Client: Which surface of the target does this nanobody cover? The target is a bacterial transposase IS200-like domain-containing protein.

Target sequence: MKYNPDIHHRKSIRLKGYDYSQGGACFITICARNKELYFQQHPELKRILIRQWQEIPDRYANIRLDEFVIMPNHIHGIIIVGATLAVAQAREKRAGARPAPTIGEIIGIFKSLCLHDWLKYIKENRIDAVGKFWQRNYYEHIIRNEDELNKIREYIQNNPLKWNLDRENPERVGQDLLEDEIFKRTKGVQ

Starting nanobody: QVQLQESGGGLVQPGGSLRLSCAASGSLSNVESMGWYRQAPGKQREPVAISSSAGSTYYAEPVKGRFTISRDNAQNKVYLQMNSLKPEDTAVYYCWLDDDEDEPVSWGQGTQVTVSS

Folding the sequences together gives this model.
Amino acid sequence: MKYNPDIHHRKSIRLKGYDYSQGGACFITICARNKELYFQQHPELKRILIRQWQEIPDRYANIRLDEFVIMPNHIHGIIIVGATLAVAQAREKRAGARPAPTIGEIIGIFKSLCLHDWLKYIKENRIDAVGKFWQRNYYEHIIRNEDELNKIREYIQNNPLKWNLDRENPERVGQDLLEDEIFKRTKGVQ
Amino acid sequence: QVQLQESGGGLVQPGGSLRLSCAASGSLSNVESMGWYRQAPGKQREPVAISSSAGSTYYAEPVKGRFTISRDNAQNKVYLQMNSLKPEDTAVYYCWLDDDEDEPVSWGQGTQVTVSS
Repeated sequence: MKYNPDIHHRKSIRLKGYDYSQGGACFITICARNKELYFQQHPELKRILIRQWQEIPDRYANIRLDEFVIMPNHIHGIIIVGATLAVAQAREKRAGARPAPTIGEIIGIFKSLCLHDWLKYIKENRIDAVGKFWQRNYYEHIIRNEDELNKIREYIQNNPLKWNLDRENPERVGQDLLEDEIFKRTKGVQ
Repeated sequence: QVQLQESGGGLVQPGGSLRLSCAASGSLSNVESMGWYRQAPGKQREPVAISSSAGSTYYAEPVKGRFTISRDNAQNKVYLQMNSLKPEDTAVYYCWLDDDEDEPVSWGQGTQVTVSS
């Protein structure tokens, strides 16, 4: 039986090709204003957030989504900005090339589209609810390696189970050490 | 609180161009987002173009490549350059501005754009 390098290299390449820690992974937190529990209170608002988040890659060619969660008053997500051949070639045309979108640009449009859909929904359905629900700005953390990525994935996946320890819970009853570690490196973006 | 007034609408033939203008009563330098929405007869209001504070832009698929949003911070104006207009672009166009999280979103009163031969 002969060794087949294409099969063995394909397995190795495919496993490395799924390493989301390669450049451009970013942990995002976007909060509701005043810690109000809008996303728990309004199922349609939650559906709007899900839809708009899922549509981000449709607007930007080199964007992939990783973990995502909607908490009662905030969201967390991981956005992977990867280079494609077309984007890499555009970066090499430095004098006239448009740069790749920043995370801030992506999040700003996301927040605006969510707000528009919500304002339309509450007007059309005559719902007595607050219109503007976002806190100004958002928080981001550039993910440096695979170990950090996996810790942040674990945090996001377990976040609903740890709401009582969540830094955004007005009735917080303790601290989550993993959360504390993650948010020491997180910067508010204005 | 910020007041918005649109202008520049009108009747134009297919393939023509219009430039919509939106005058704001306050500074545009620190707004969270701003943009243009439209509402065609019998349809829901839909986004057309959005500009974020970071300078990123979004364009709805039907208008990509034909419409351009821009701003003039010195004159506190937002513009929508509309080229290669089609009958399906016929709508009332609304300027929109989200200035401060503690204040309502501002809307203009709208300007009619009609594309007809």

Consultant: The surface in question is mainly a helical stretch of the target from G104 to E124, bordered by loop residues including R33, K132 and R136. The starting design has no reliable pose on it. Every structure here is a model, and every effect on binding is a computational judgement of that model's interface, not a measurement. Numbering runs sequentially along each chain, with no antibody scheme.

Client: Trial 1 is D98E, in the binder's CDR3. What does it do?

Consultant: It is expected to reduce affinity relative to the start, our baseline. Glutamate keeps the negative charge and reaches one carbon further, but neither version has a dependable pose, so no contact explains the drop.

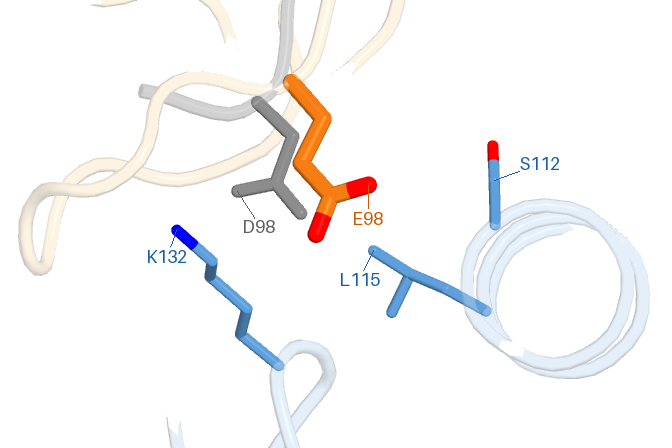
D98E near target S112, L115 and K132, with the old side chain gray, the new one orange and target residues blue. Throughout, dashed lines are the polar contacts of just the one model drawn; some don't hold up in repeat predictions, and the text doesn't count them.

Client: And trial 2, S56R in CDR2?

Consultant: Predicted affinity falls. A small hydroxyl side chain gives way to a long, positively charged one. The binder's placement remains uncertain, so I cannot say whether size or charge is responsible.

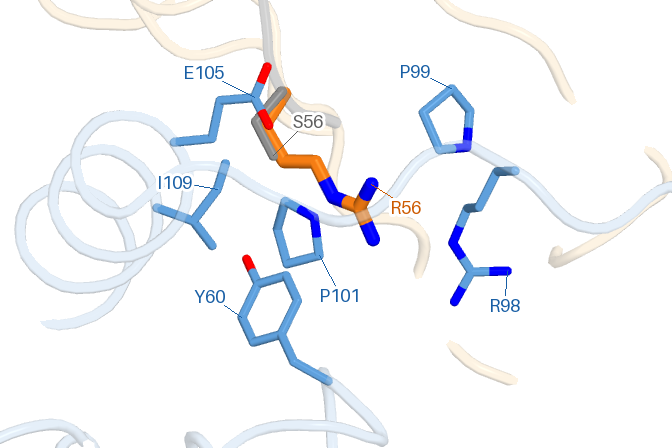
S56R with target residues including Y60, R98, E105 and I109.

Client: What about S56I at the same position, in trial 3?

Consultant: That is expected to hurt as well. Isoleucine is branched and uncharged, so the two replacements share little except being larger than serine. Bulk may be unwelcome here, though there is no settled pose to check that against.

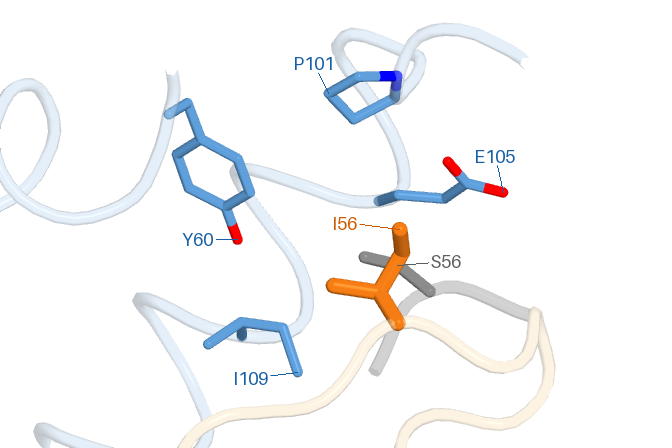
S56I beside target Y60, P101, E105 and I109.

Client: Trial 4 puts I50W into CDR2. How does it fare?

Consultant: Predicted affinity goes down. Tryptophan substitutes a broad, rigid double ring for a compact aliphatic group. The model cannot place the binder confidently with either, leaving the cause open.

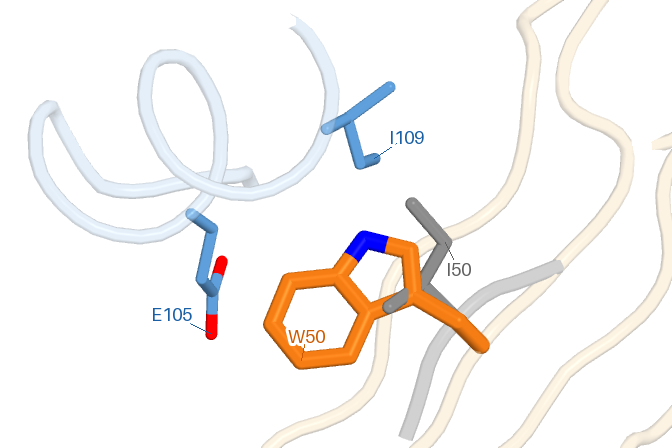
I50W near target E105 and I109, with the old binder laid onto the new pose.

Client: What comes of S33Y/D100Q in trial 5?

Consultant: The pair is expected to reduce affinity. It adds an aromatic ring to CDR1 and removes a negative charge from CDR3. There are still no trustworthy contacts, and the two effects cannot be separated. The start remains the baseline.

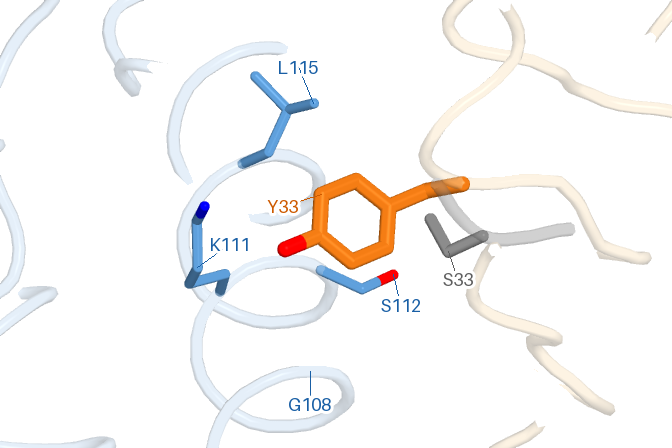
S33Y with target G108, K111, S112 and L115.

Client: And S52T/P104E in trial 6?

Consultant: Predicted affinity rises sharply, and the binder now takes a defined pose. Its T52, in CDR2, rests against target G108 and I109, while its E104, in CDR3, just grazes target K132. Threonine's extra methyl may suit the shallow spot that a glycine leaves on a helix. Trading proline for glutamate could loosen CDR3 and complement the nearby positive charge. Neither is tried alone, so the credit is shared, and both enter the baseline.

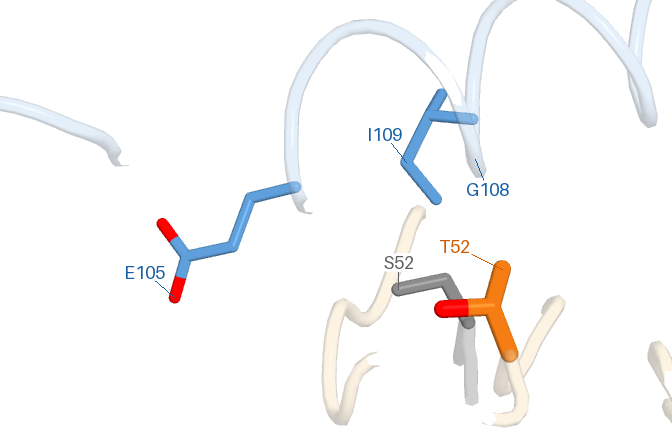
S52T beside target E105, G108 and I109.

Client: Trial 7 makes E103W in CDR3. What is the prediction?

Consultant: It is expected to hurt badly. Binder E103 makes only glancing contact with target R33 and K132, yet with tryptophan the pose becomes unreliable. An acid may be useful near those positive residues even without tight contact, or the large ring may disturb the loop.

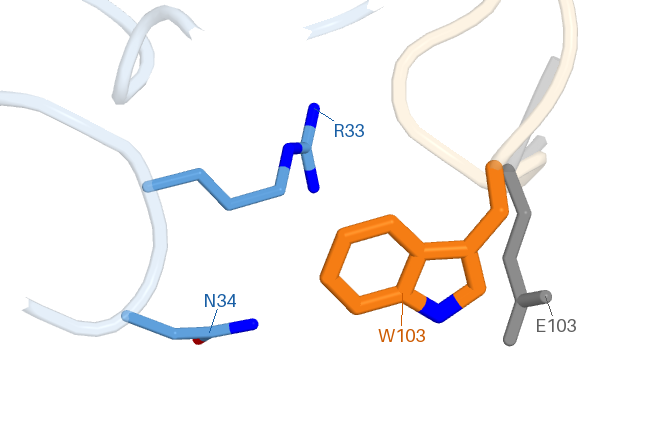
E103W near target R33 and N34.

Client: How about S33L/D100E, trial 8?

Consultant: Predicted affinity falls steeply. In the baseline, binder S33 brushes target S112, and binder D100 lies against target R136 in a salt bridge. After the replacements, no dependable pose remains. Leucine might crowd the helix, or the longer acid might misplace its charge, and this trial cannot tell which.

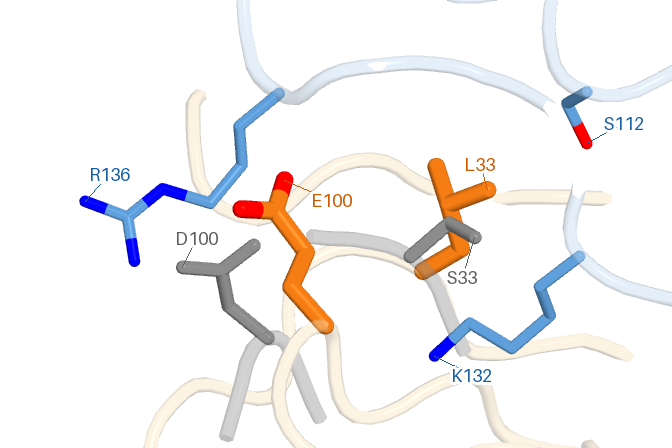
S33L/D100E with target S112, K132 and R136.

Client: What does E32A in CDR1 do in trial 9?

Consultant: It is expected to reduce affinity greatly. Binder E32 forms a salt bridge with target K111, which alanine cannot make, and the model loses its confident placement. Since this is a single replacement, it is good reason to infer that the charge pair helps anchor the binder.

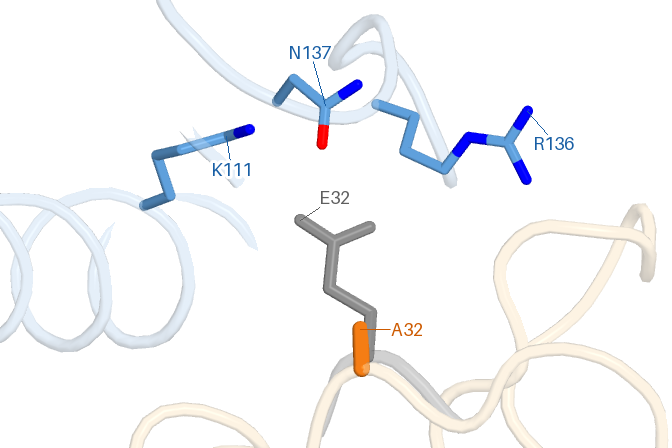
E32A beside target K111, R136 and N137.

Client: Trial 10 is I50F. What happens?

Consultant: There is a large fall in predicted affinity. Binder I50 sits against target S112 and L113, whereas the phenylalanine version has no secure pose. Both side chains are hydrophobic, so shape is the likelier issue: a flat ring may not fit where branched isoleucine does.

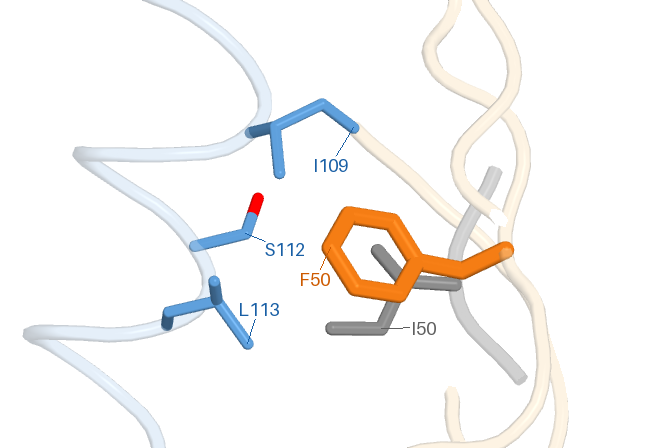
I50F with target I109, S112 and L113.

Client: And Y58W in CDR2, for trial 11?

Consultant: That is expected to enhance affinity. Tyrosine and tryptophan both lie against target I109 and L113, so the partners stay the same. The larger ring plausibly covers these hydrophobic side chains, which sit a helical turn apart, more completely. W58 joins T52 and E104 in the baseline.

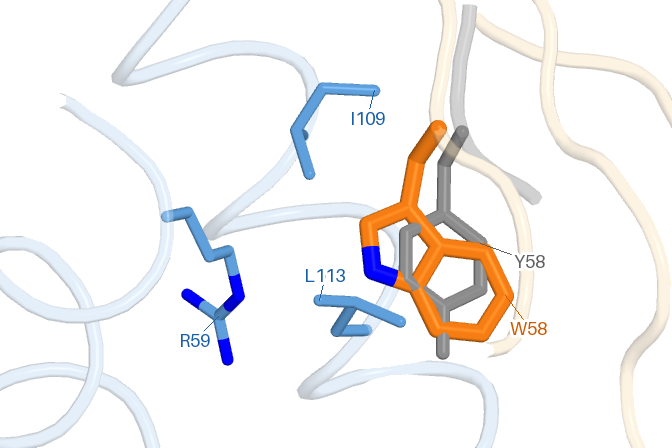
Y58W near target R59, I109 and L113.

Client: What is the outcome of E103Q in trial 12?

Consultant: Predicted affinity drops. Glutamine still grazes target K132 but no longer reaches R33, and elsewhere binder D98 loses its contact with target L115. Glutamine is nearly the size of glutamate but neutral. Taken with the tryptophan result, this suggests that the negative charge matters beside this basic patch.

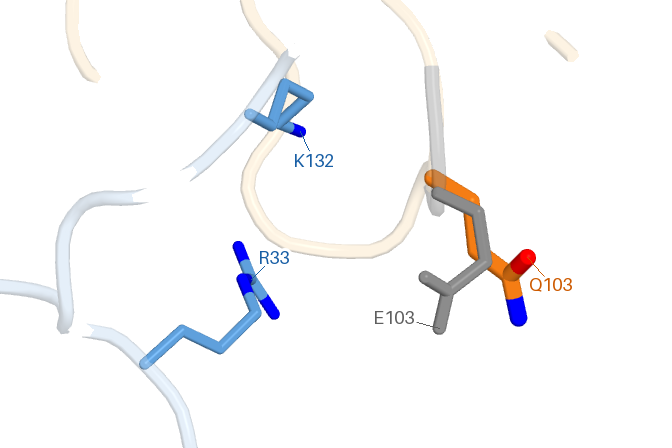
E103Q with target R33 and K132.

Client: Trial 13 tries I50H. How does that compare?

Consultant: It is expected to hurt a great deal. In the current baseline, binder I50 nestles against target I109, S112 and L113, and with histidine the pose is no longer credible. Histidine is both flat and polar, which probably suits this largely hydrophobic spot poorly.

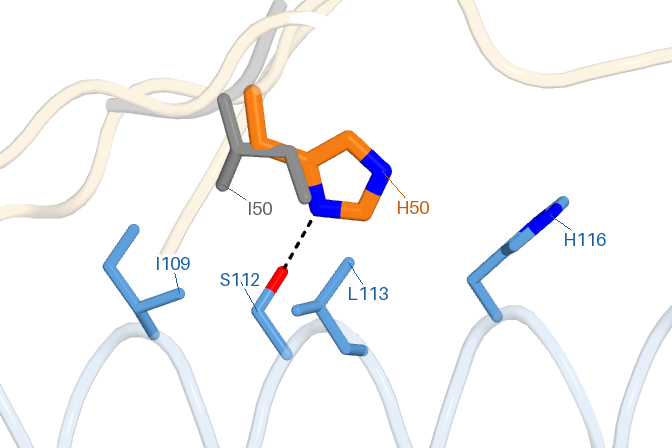
I50H beside target I109, S112, L113 and H116.

Client: What about S56G in trial 14?

Consultant: Predicted affinity climbs markedly. Binder S56 presses against target E105 and I109 and hydrogen-bonds to the E105 backbone, while glycine only skims those residues. Binder Q44 also loses contact with target K120, and binder D98 with target L115. The contacts therefore do not explain the gain. Glycine may let CDR2 turn more easily or relieve crowding, which would fit the poorer predictions for arginine and isoleucine. G56 is carried into the baseline.

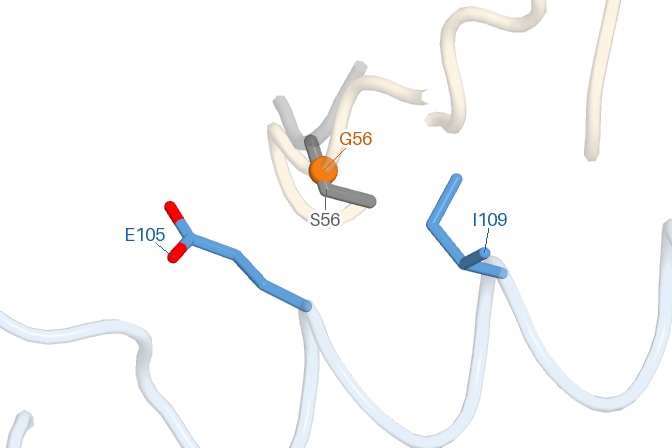
S56G with target E105 and I109.

Client: And I50Y in trial 15?

Consultant: It is expected to reduce affinity substantially. Tyrosine keeps contact with target L113 and gains packing and a hydrogen bond with H116, but gives up I109 and S112. The salt bridge from binder E32 to target K111 also disappears. So does a close approach of like charges, binder R45 and target K123, but that relief evidently does not compensate. Every ring tried at position 50 fares worse than isoleucine, which points to a need for a compact aliphatic shape.

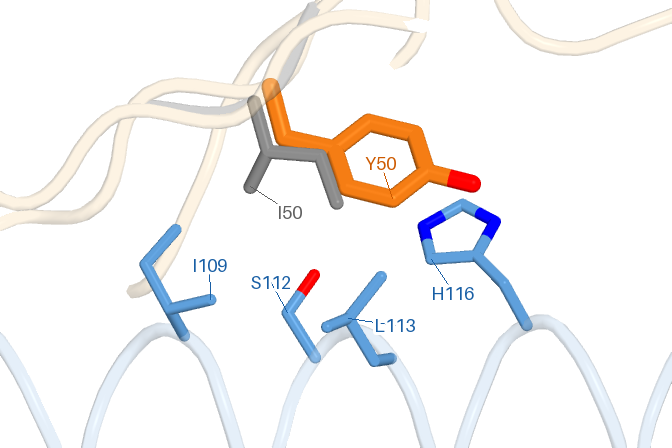
I50Y near target I109, S112, L113 and H116.

Client: Trial 16 is S29D, in CDR1. What does it do?

Consultant: Predicted affinity is essentially unchanged. Binder S29 has no consistent contact with the target, and aspartate makes only a fleeting one with target R136. A charge at the rim, probably surrounded by water, seems to add little. The baseline keeps serine.

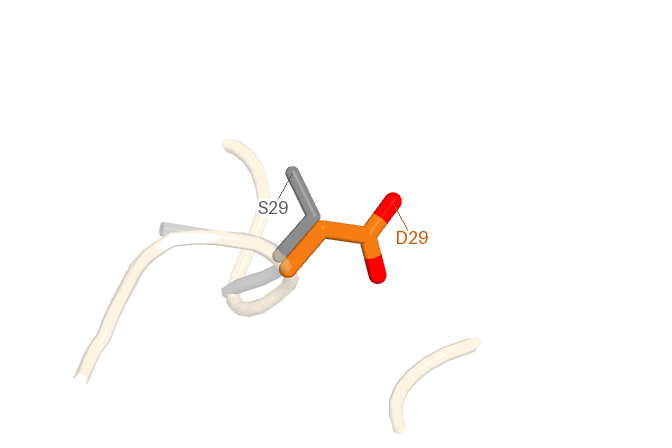
S29D, with no target residue close enough to be drawn.

Client: What follows from G56N/D98R in trial 17?

Consultant: Predicted affinity falls a long way, and the binder adopts a different pose. In the baseline, binder G56 skims target E105 and I109, and binder D98 lies against target K132 in a salt bridge. Afterwards, binder N56 contacts the target's R98, while the binder's own R98 meets target G104. Reversing the charge opposite a lysine could drive the shift, as could restoring a side chain at position 56, but neither is isolated.

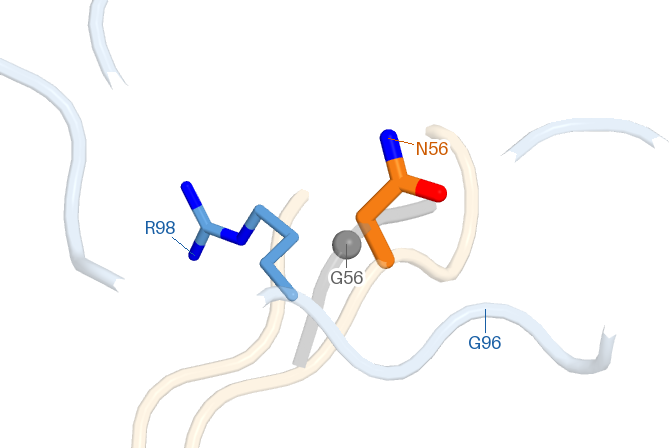
G56N near target G96 and R98, with the old binder laid onto the new pose.

Client: Which design comes out best overall?

Consultant: The baseline from trial 14, which carries S52T/S56G/Y58W/P104E. Its predicted affinity is far higher than that of the start, and its interface is modelled with confidence.

Final sequence: QVQLQESGGGLVQPGGSLRLSCAASGSLSNVESMGWYRQAPGKQREPVAISTSAGGTWYAEPVKGRFTISRDNAQNKVYLQMNSLKPEDTAVYYCWLDDDEDEEVSWGQGTQVTVSS

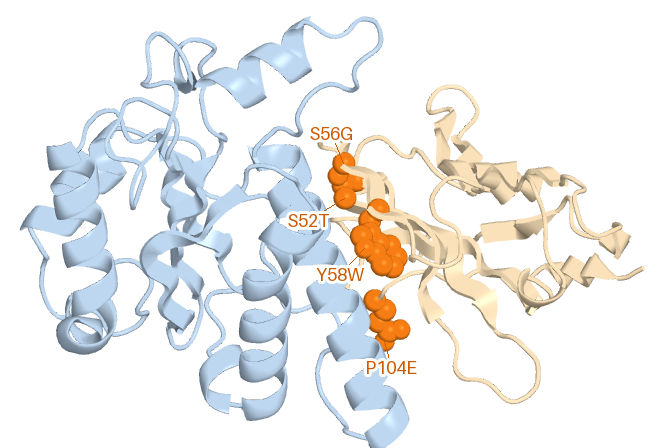
The whole final complex, with the target pale blue, the binder pale orange and side chains that differ from the start as orange spheres.

Client: So what does this target want from a binder?

Consultant: The predictions favor a close hydrophobic fit on the helix, with acidic residues facing the basic ones around it. In CDR2, that means branched I50 against target I109, S112 and L113, and broad W58 over I109 and L113. Small T52 fits against target G108 and I109, although its benefit is only seen together with E104. Position 56 does best with glycine.

For charge, they favor binder E32 paired with target K111, binder D98 paired with target K132, and glutamate kept at binder position 103. Binder D100 lies against target R136, and the backbone of binder D99 and D102 hydrogen-bonds to target K132. Binder Y37 on target H116, A54 on target G104, and V105 on target L119 and K132 also contribute contacts, though no trial probes them.

The predictions argue against rings at binder position 50, bulky side chains at 56, and losing the acid at 32 or 103. Enlarging binder S33 or altering D98 or D100 also looks risky, on evidence from paired replacements or uncertain poses. An added hydrogen bond or rim charge is not enough in itself: the favored designs preserve the fit on the helix and the salt bridges beside it.